Substitutions in a minibinder against ribosomal protein uS17c

The target is small ribosomal subunit protein uS17c from Fungi incertae sedis.

Target sequence: MRQNLVGMVVSTAMQKTVKVKVPRLKVHKLTQKEMLSHKNYLAHDESGSCILGDIVRIQACRPLSKKKHFSVAEVMKKARTYTDPETGKILQ

Starting minibinder: HRERLARERRLVEETARGAQAELRRIADKYPDDPRGFDYEAGMALALAANQVYDVAEDEEIQRRGTRRLIERLDRQEREVDAERRARLAAQ

Modelled complex:
Amino acid sequence: MRQNLVGMVVSTAMQKTVKVKVPRLKVHKLTQKEMLSHKNYLAHDESGSCILGDIVRIQACRPLSKKKHFSVAEVMKKARTYTDPETGKILQ
Amino acid sequence: HRERLARERRLVEETARGAQAELRRIADKYPDDPRGFDYEAGMALALAANQVYDVAEDEEIQRRGTRRLIERLDRQEREVDAERRARLAAQ
Repeated sequence: MRQNLVGMVVSTAMQKTVKVKVPRLKVHKLTQKEMLSHKNYLAHDESGSCILGDIVRIQACRPLSKKKHFSVAEVMKKARTYTDPETGKILQ
Repeated sequence: HRERLARERRLVEETARGAQAELRRIADKYPDDPRGFDYEAGMALALAANQVYDVAEDEEIQRRGTRRLIERLDRQEREVDAERRARLAAQ
């Protein structure tokens, strides 16, 4: 079963690539402490439709580059956006 | 199969309850900052979804469980946000 992770898009600066910040709680086996972890992943975004703040599911795939081993499988929740009435540009 | 579905529902309910409490705290932390609320609320939703993926027994539970969880949490987030906005409007 391929690894699935859920995170927030924190960068769309690269073509067809998004940076996704993934939070996870891990329980240390010996101490039983819950440990909050954040890790950034590069994921392929074929459609180019992801925007900052989108909650996405990324799934492991064949390496597309040295640092890109995930692709966007699903947008789980779209970020809220605003449209600038003067320019028509989307504000986040 | 009934047992797996019942465990899935309990996992989702328990995870949603914890995340709902977190959403309430986030709204209190950012009473007049919608961007701060959106960021931390989104991270809370992602964390909850990963908890289901980390514990789920199979792919069916993972996908159904996380979809149901996100739908519920999105509804709760909208309610908490609306309450936050209503308090600001009353000032």

All structures and binding effects described here are computed predictions, and none has been measured.

1. The L47F variant is predicted to bind on par with the starting design. Leucine at this position in the binder's second helix rests against target P23, R24, L25 and L36, and phenylalanine reaches the same residues. This largely nonpolar patch seems to accept a ring without rewarding it, so L47 stays.

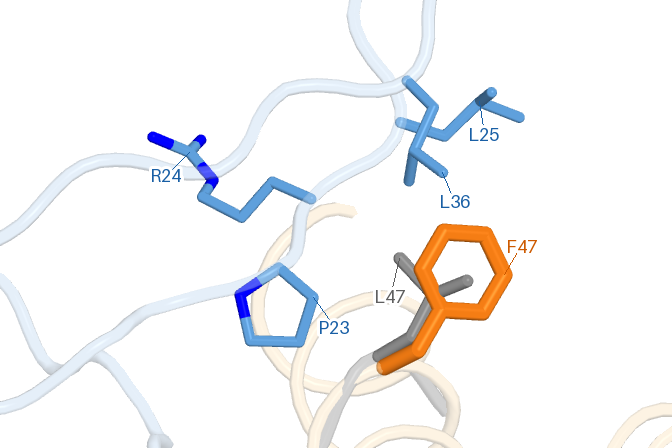
L47F beside target P23, R24, L25 and L36, with the old side chain gray, the new one orange and target residues blue. Here and below, any dashes link polar atoms that lie close in one sampled model; the discussion ignores those that don't recur across predictions.

2. I70V leaves predicted affinity about where it was. In the binder's third helix, the smaller valine still meets target M76, although binder L45 loses its contact with target K77. Either branched hydrophobic side chain appears adequate beside the methionine, and I70 is retained.

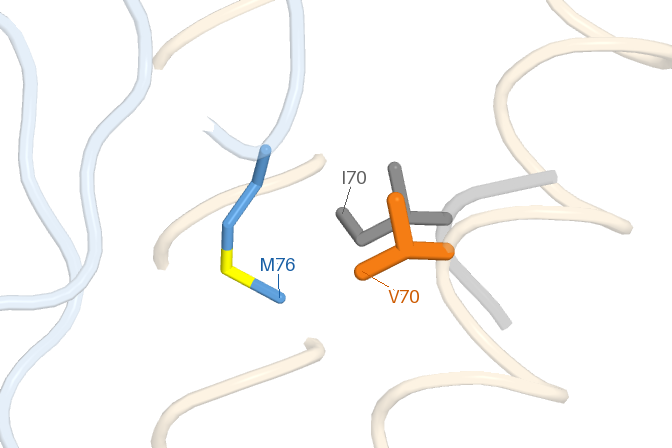
I70V shown with target M76.

3. With R67N applied, binding is predicted to be maintained. The third-helix arginine forms a salt bridge with target E74, whereas the short, neutral asparagine only grazes target E74 and M76. That charge pair therefore seems dispensable, but removing it brings no gain, and R67 stays.

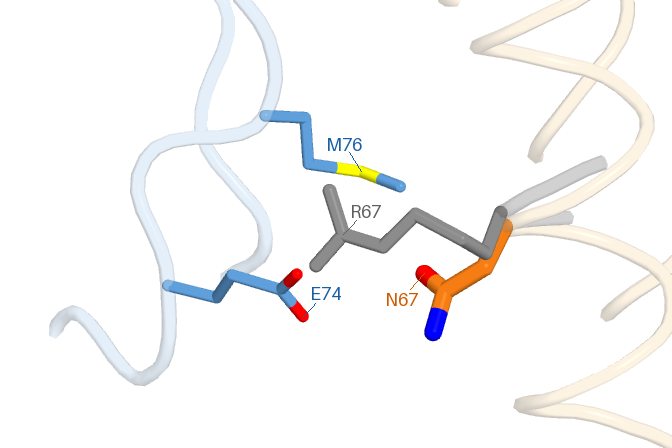
R67N shown with target E74 and M76.

4. N50H yields a binder predicted to grip the target less firmly than the best design so far. From the second helix, asparagine hydrogen-bonds to the backbone of target V6 and P23. Histidine keeps the V6 bond and adds contact with target L5, but loses the P23 bond. A new hydrogen bond between binder Y53 and target R57 does not make up the difference. The compact amide probably fits these backbone groups better than a ring, and N50 remains.

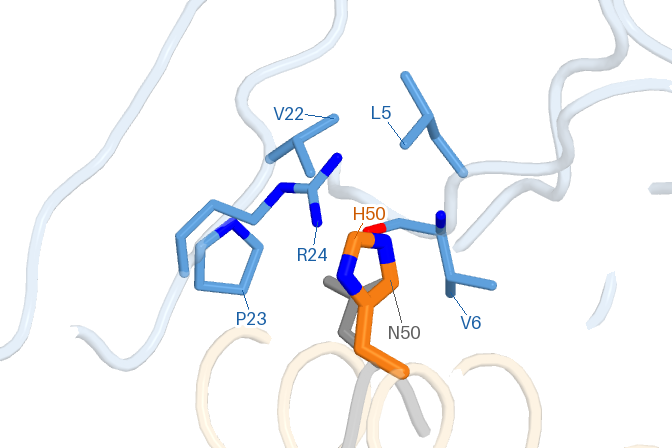
N50H among target L5, V6, V22, P23 and R24.

5. The model estimates that G42S does not appreciably change binding. Glycine in the second helix only brushes target M8 and I55, while serine lies against I55 and hydrogen-bonds to K77. Among other shifts, binder D74 loses its salt bridge to that same lysine, so gains and losses may cancel. G42 is kept.

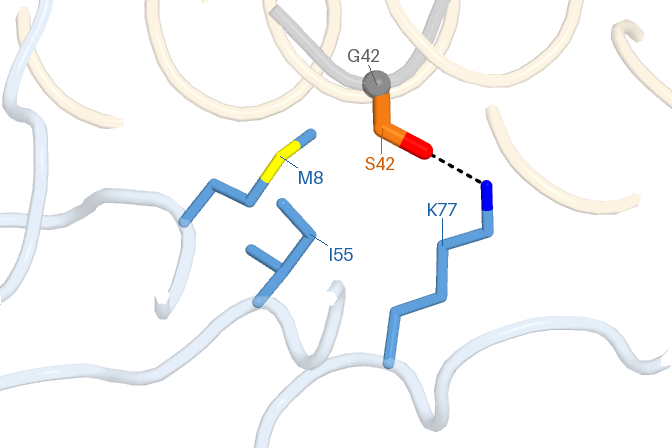
G42S shown with target M8, I55 and K77.

6. The E79I variant is predicted to bind more avidly than the best design so far. Neither glutamate nor isoleucine at this third-helix position makes steady contact with the target, so the contacts do not explain the gain. An effect on the binder's own helices is possible but unproven. E79I is carried forward, and the following variants build on it.

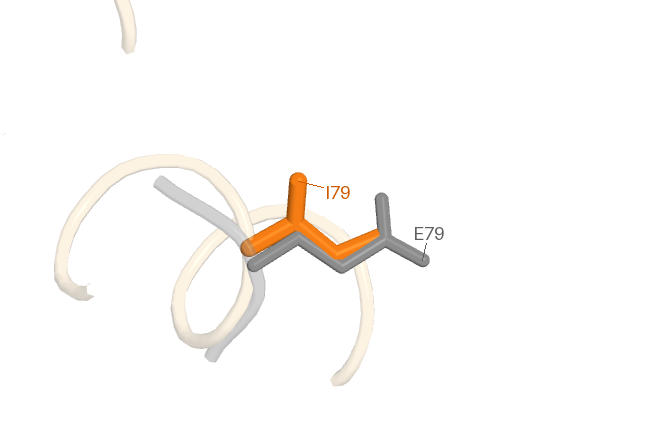
E79I, with no target residue close enough to be drawn.

7. For R78N, predicted binding matches that of the best design so far. The binder's third-helix arginine sits near target R80, another positive charge, and asparagine replaces this pairing with a hydrogen bond. The exchange looks favorable on paper, but the repulsion may be mild to begin with. R78 stays.

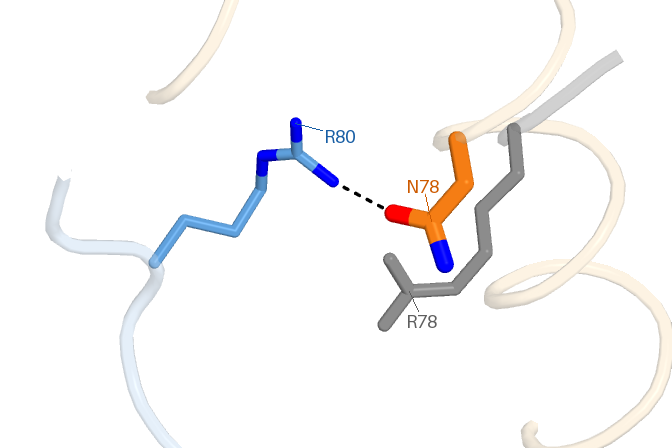
R78N shown with target R80.

8. E77Y keeps computed affinity essentially unchanged. The third-helix glutamate forms salt bridges with target K77 and R80; tyrosine instead leans on K77 and hydrogen-bonds to R80. Binder P34 and R35 also gain contact with target Y82, while binder R84 comes near the like-charged target R80. The new contacts may offset the lost charge pairing, and E77 is retained.

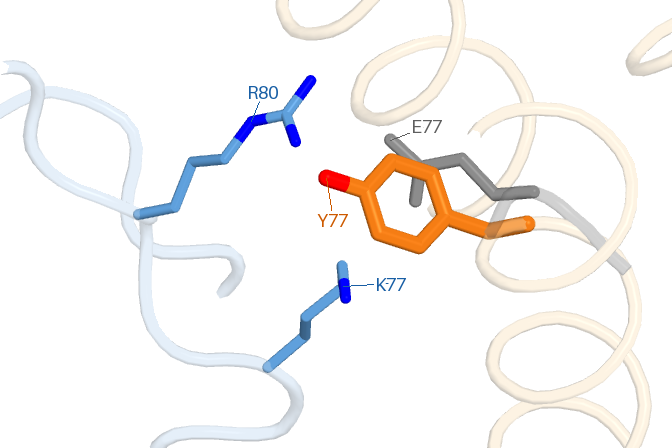
E77Y shown with target K77 and R80.

9. With R35H in place, binding is expected to hold steady. Arginine in the binder's second helix hydrogen-bonds to the backbone of target Q92. Histidine preserves that bond and also nestles against Q92, but the added contact brings no evident benefit. R35 remains.

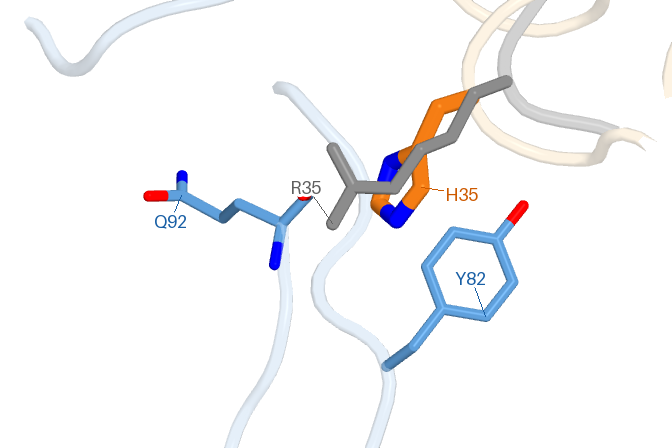
R35H shown with target Y82 and Q92.

10. L45E gives a binder modelled to grip about as firmly as the best design so far. The second-helix leucine makes only glancing contact with target K77, and glutamate forms a salt bridge with it. Binder D74 and E77 already offer this lysine negative charge, which may be why more adds little. L45 stays.

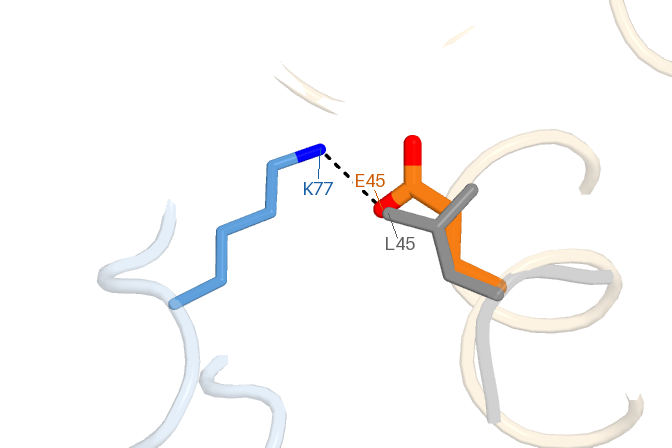
L45E shown with target K77.

11. By the model's estimate, R2E makes no real difference to binding. This position is in the binder's first helix, where neither side chain has a lasting contact with the target. A neutral result is unsurprising for a charge reversal outside the interface, and R2 is kept.

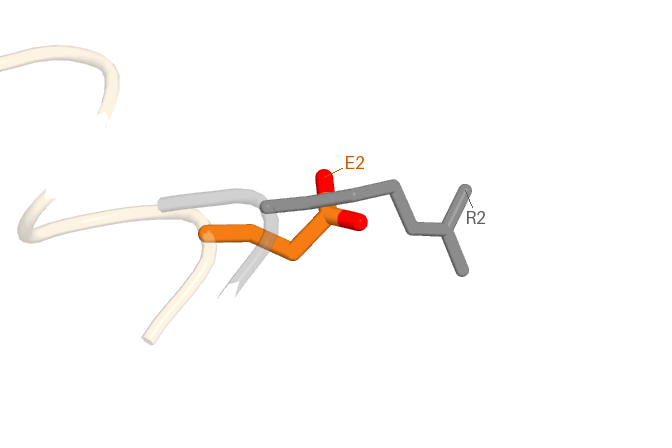
R2E, with no target residue near enough to be drawn.

12. The E77F variant is expected to bind about as well as the best design so far. Phenylalanine lies along target K77 but can form neither glutamate's salt bridges nor tyrosine's hydrogen bond to target R80. Binder P34 again gains contact with target Y82. Taken with E77Y, this suggests that nonpolar contact with the lysine's long side chain can stand in for charge pairing. E77 stays.

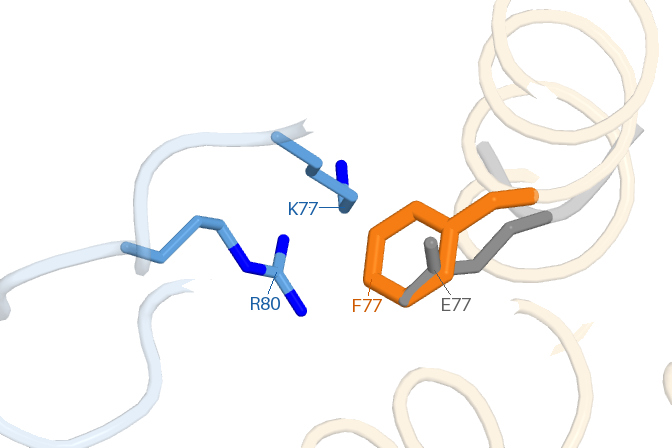
E77F shown with target K77 and R80.

13. For N50Y, predicted binding is weaker than that of the best design so far. Tyrosine touches target L5 and R24 but gives up the backbone hydrogen bonds to V6 and P23, and binder D54 loses its salt bridge to target R24. New contacts from binder E59 and R63 to target Q59 and R57, respectively, do not compensate. Both rings tried here lose the P23 bond, supporting the inference that asparagine's size and bonding geometry matter. N50 is retained.

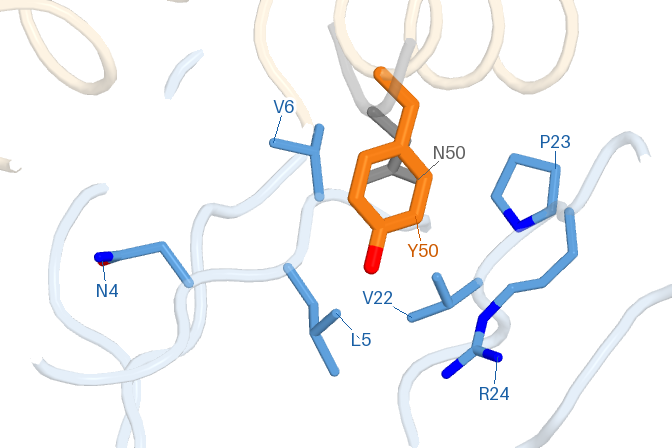
N50Y among target N4, L5, V6, V22, P23 and R24.

14. R78K has no clear effect on predicted affinity. Lysine keeps the positive charge but, unlike the binder's arginine, does not stay near target R80 or any other target residue. As with R78N, relieving the like-charge pairing seems to matter little, so R78 remains.

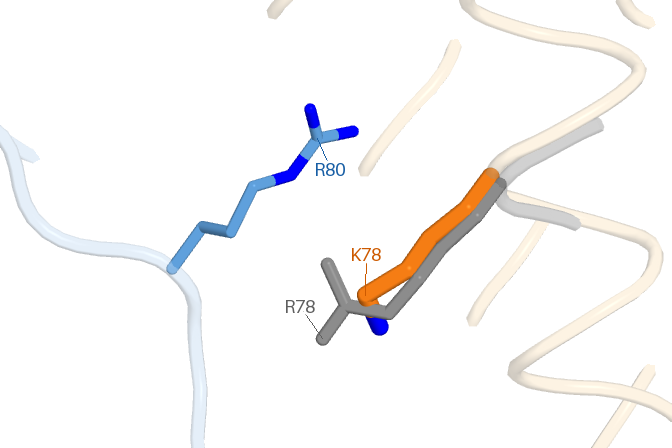
R78K shown with target R80.

15. With D54P applied, computed binding is preserved. The second-helix aspartate's salt bridge to target R24 disappears, and proline merely skims target N4. Binder A46, N50 and Y53 also shed contacts, while binder E59 gains a salt bridge and a backbone hydrogen bond with target R2. Proline tends to disrupt helices, so a local rearrangement may be trading one set of interactions for another. D54 stays.

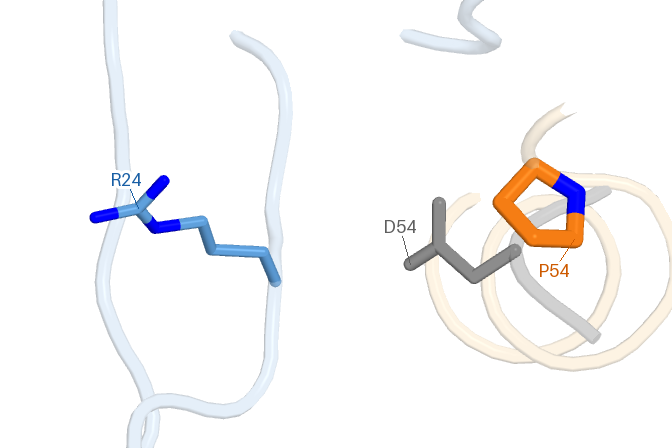
D54P shown with target R24.

16. R35I produces a binder expected to hold the target about as firmly as the best design so far. Isoleucine's side chain cannot hydrogen-bond to the backbone of target Q92 and finds no other steady partner. Alongside R35H, this implies that the bond to the end of the target chain contributes little. R35 is kept.

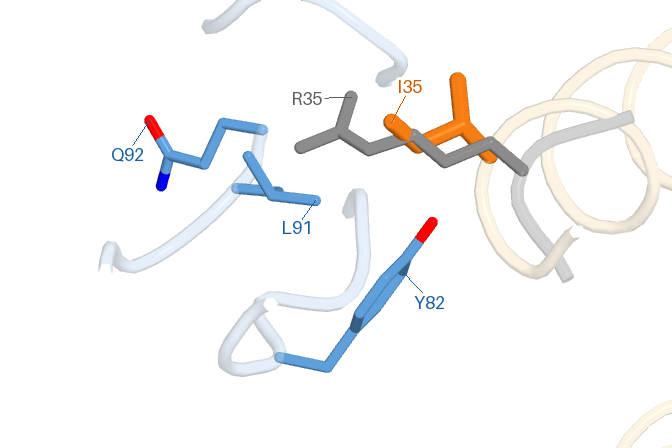
R35I shown with target Y82, L91 and Q92.

17. The model estimates that T66I boosts binding. Threonine in the third helix scarcely reaches target M76, whereas isoleucine settles against it. Binder P34, L45 and L73 also gain contacts with target Y82, I55 and K77, respectively, while binder D74 loses its close packing against K77. Replacing a hydroxyl with a larger nonpolar group plausibly suits the methionine and helps seat the helices. T66I is carried forward.

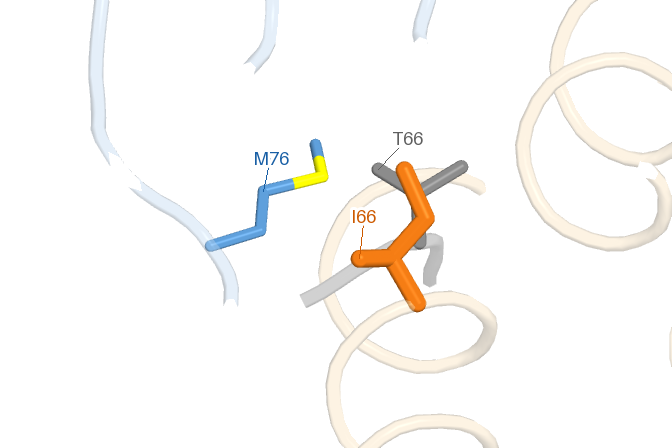
T66I shown with target M76.

The best design overall is T66I/E79I. It is predicted to bind far better than the starting design, and its interface is modelled with confidence.

Final sequence: HRERLARERRLVEETARGAQAELRRIADKYPDDPRGFDYEAGMALALAANQVYDVAEDEEIQRRGIRRLIERLDRQERIVDAERRARLAAQ

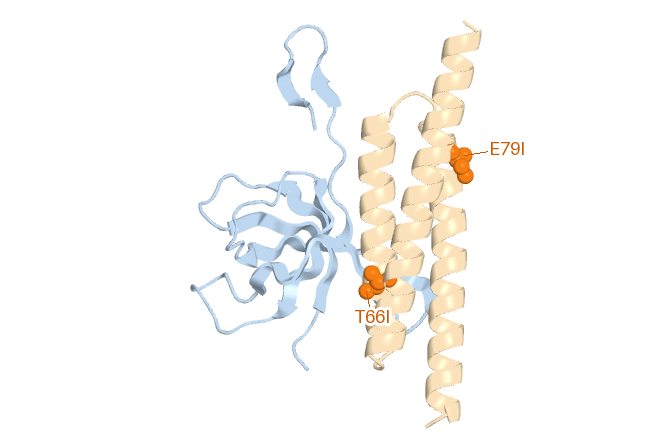
The whole final complex, with the target pale blue, the binder pale orange and the side chains that differ from the start as orange spheres.

The predictions favor a binder whose second helix covers the target's strands with mostly nonpolar side chains. Binder Y39, M43, A46, A49 and Y53 together cover target V6, G7, M8, K21 and P23, although none was varied to test its importance. Binder position 47 accepts leucine or phenylalanine. Position 50 favors asparagine, which bonds to the backbone of target V6 and P23; the bulkier histidine and tyrosine are the substitutions to avoid.

On the binder's third helix, the predictions favor hydrophobic side chains facing target M76: isoleucine over threonine at 66, and isoleucine or valine at 70. Isoleucine is also preferred to glutamate at 79, for reasons the contacts do not reveal.

Binder D38, D74, E77 and D81 complement target K77 and R80 with negative charge, yet the salt bridges tested appear negotiable. Those from binder 54, 67 and 77 can each be given up at little predicted cost, and adding one at 45 gains nothing. The predictions favor preserving the backbone hydrogen bonds at binder 50 and the nonpolar cover on target M76 over adding charge pairs.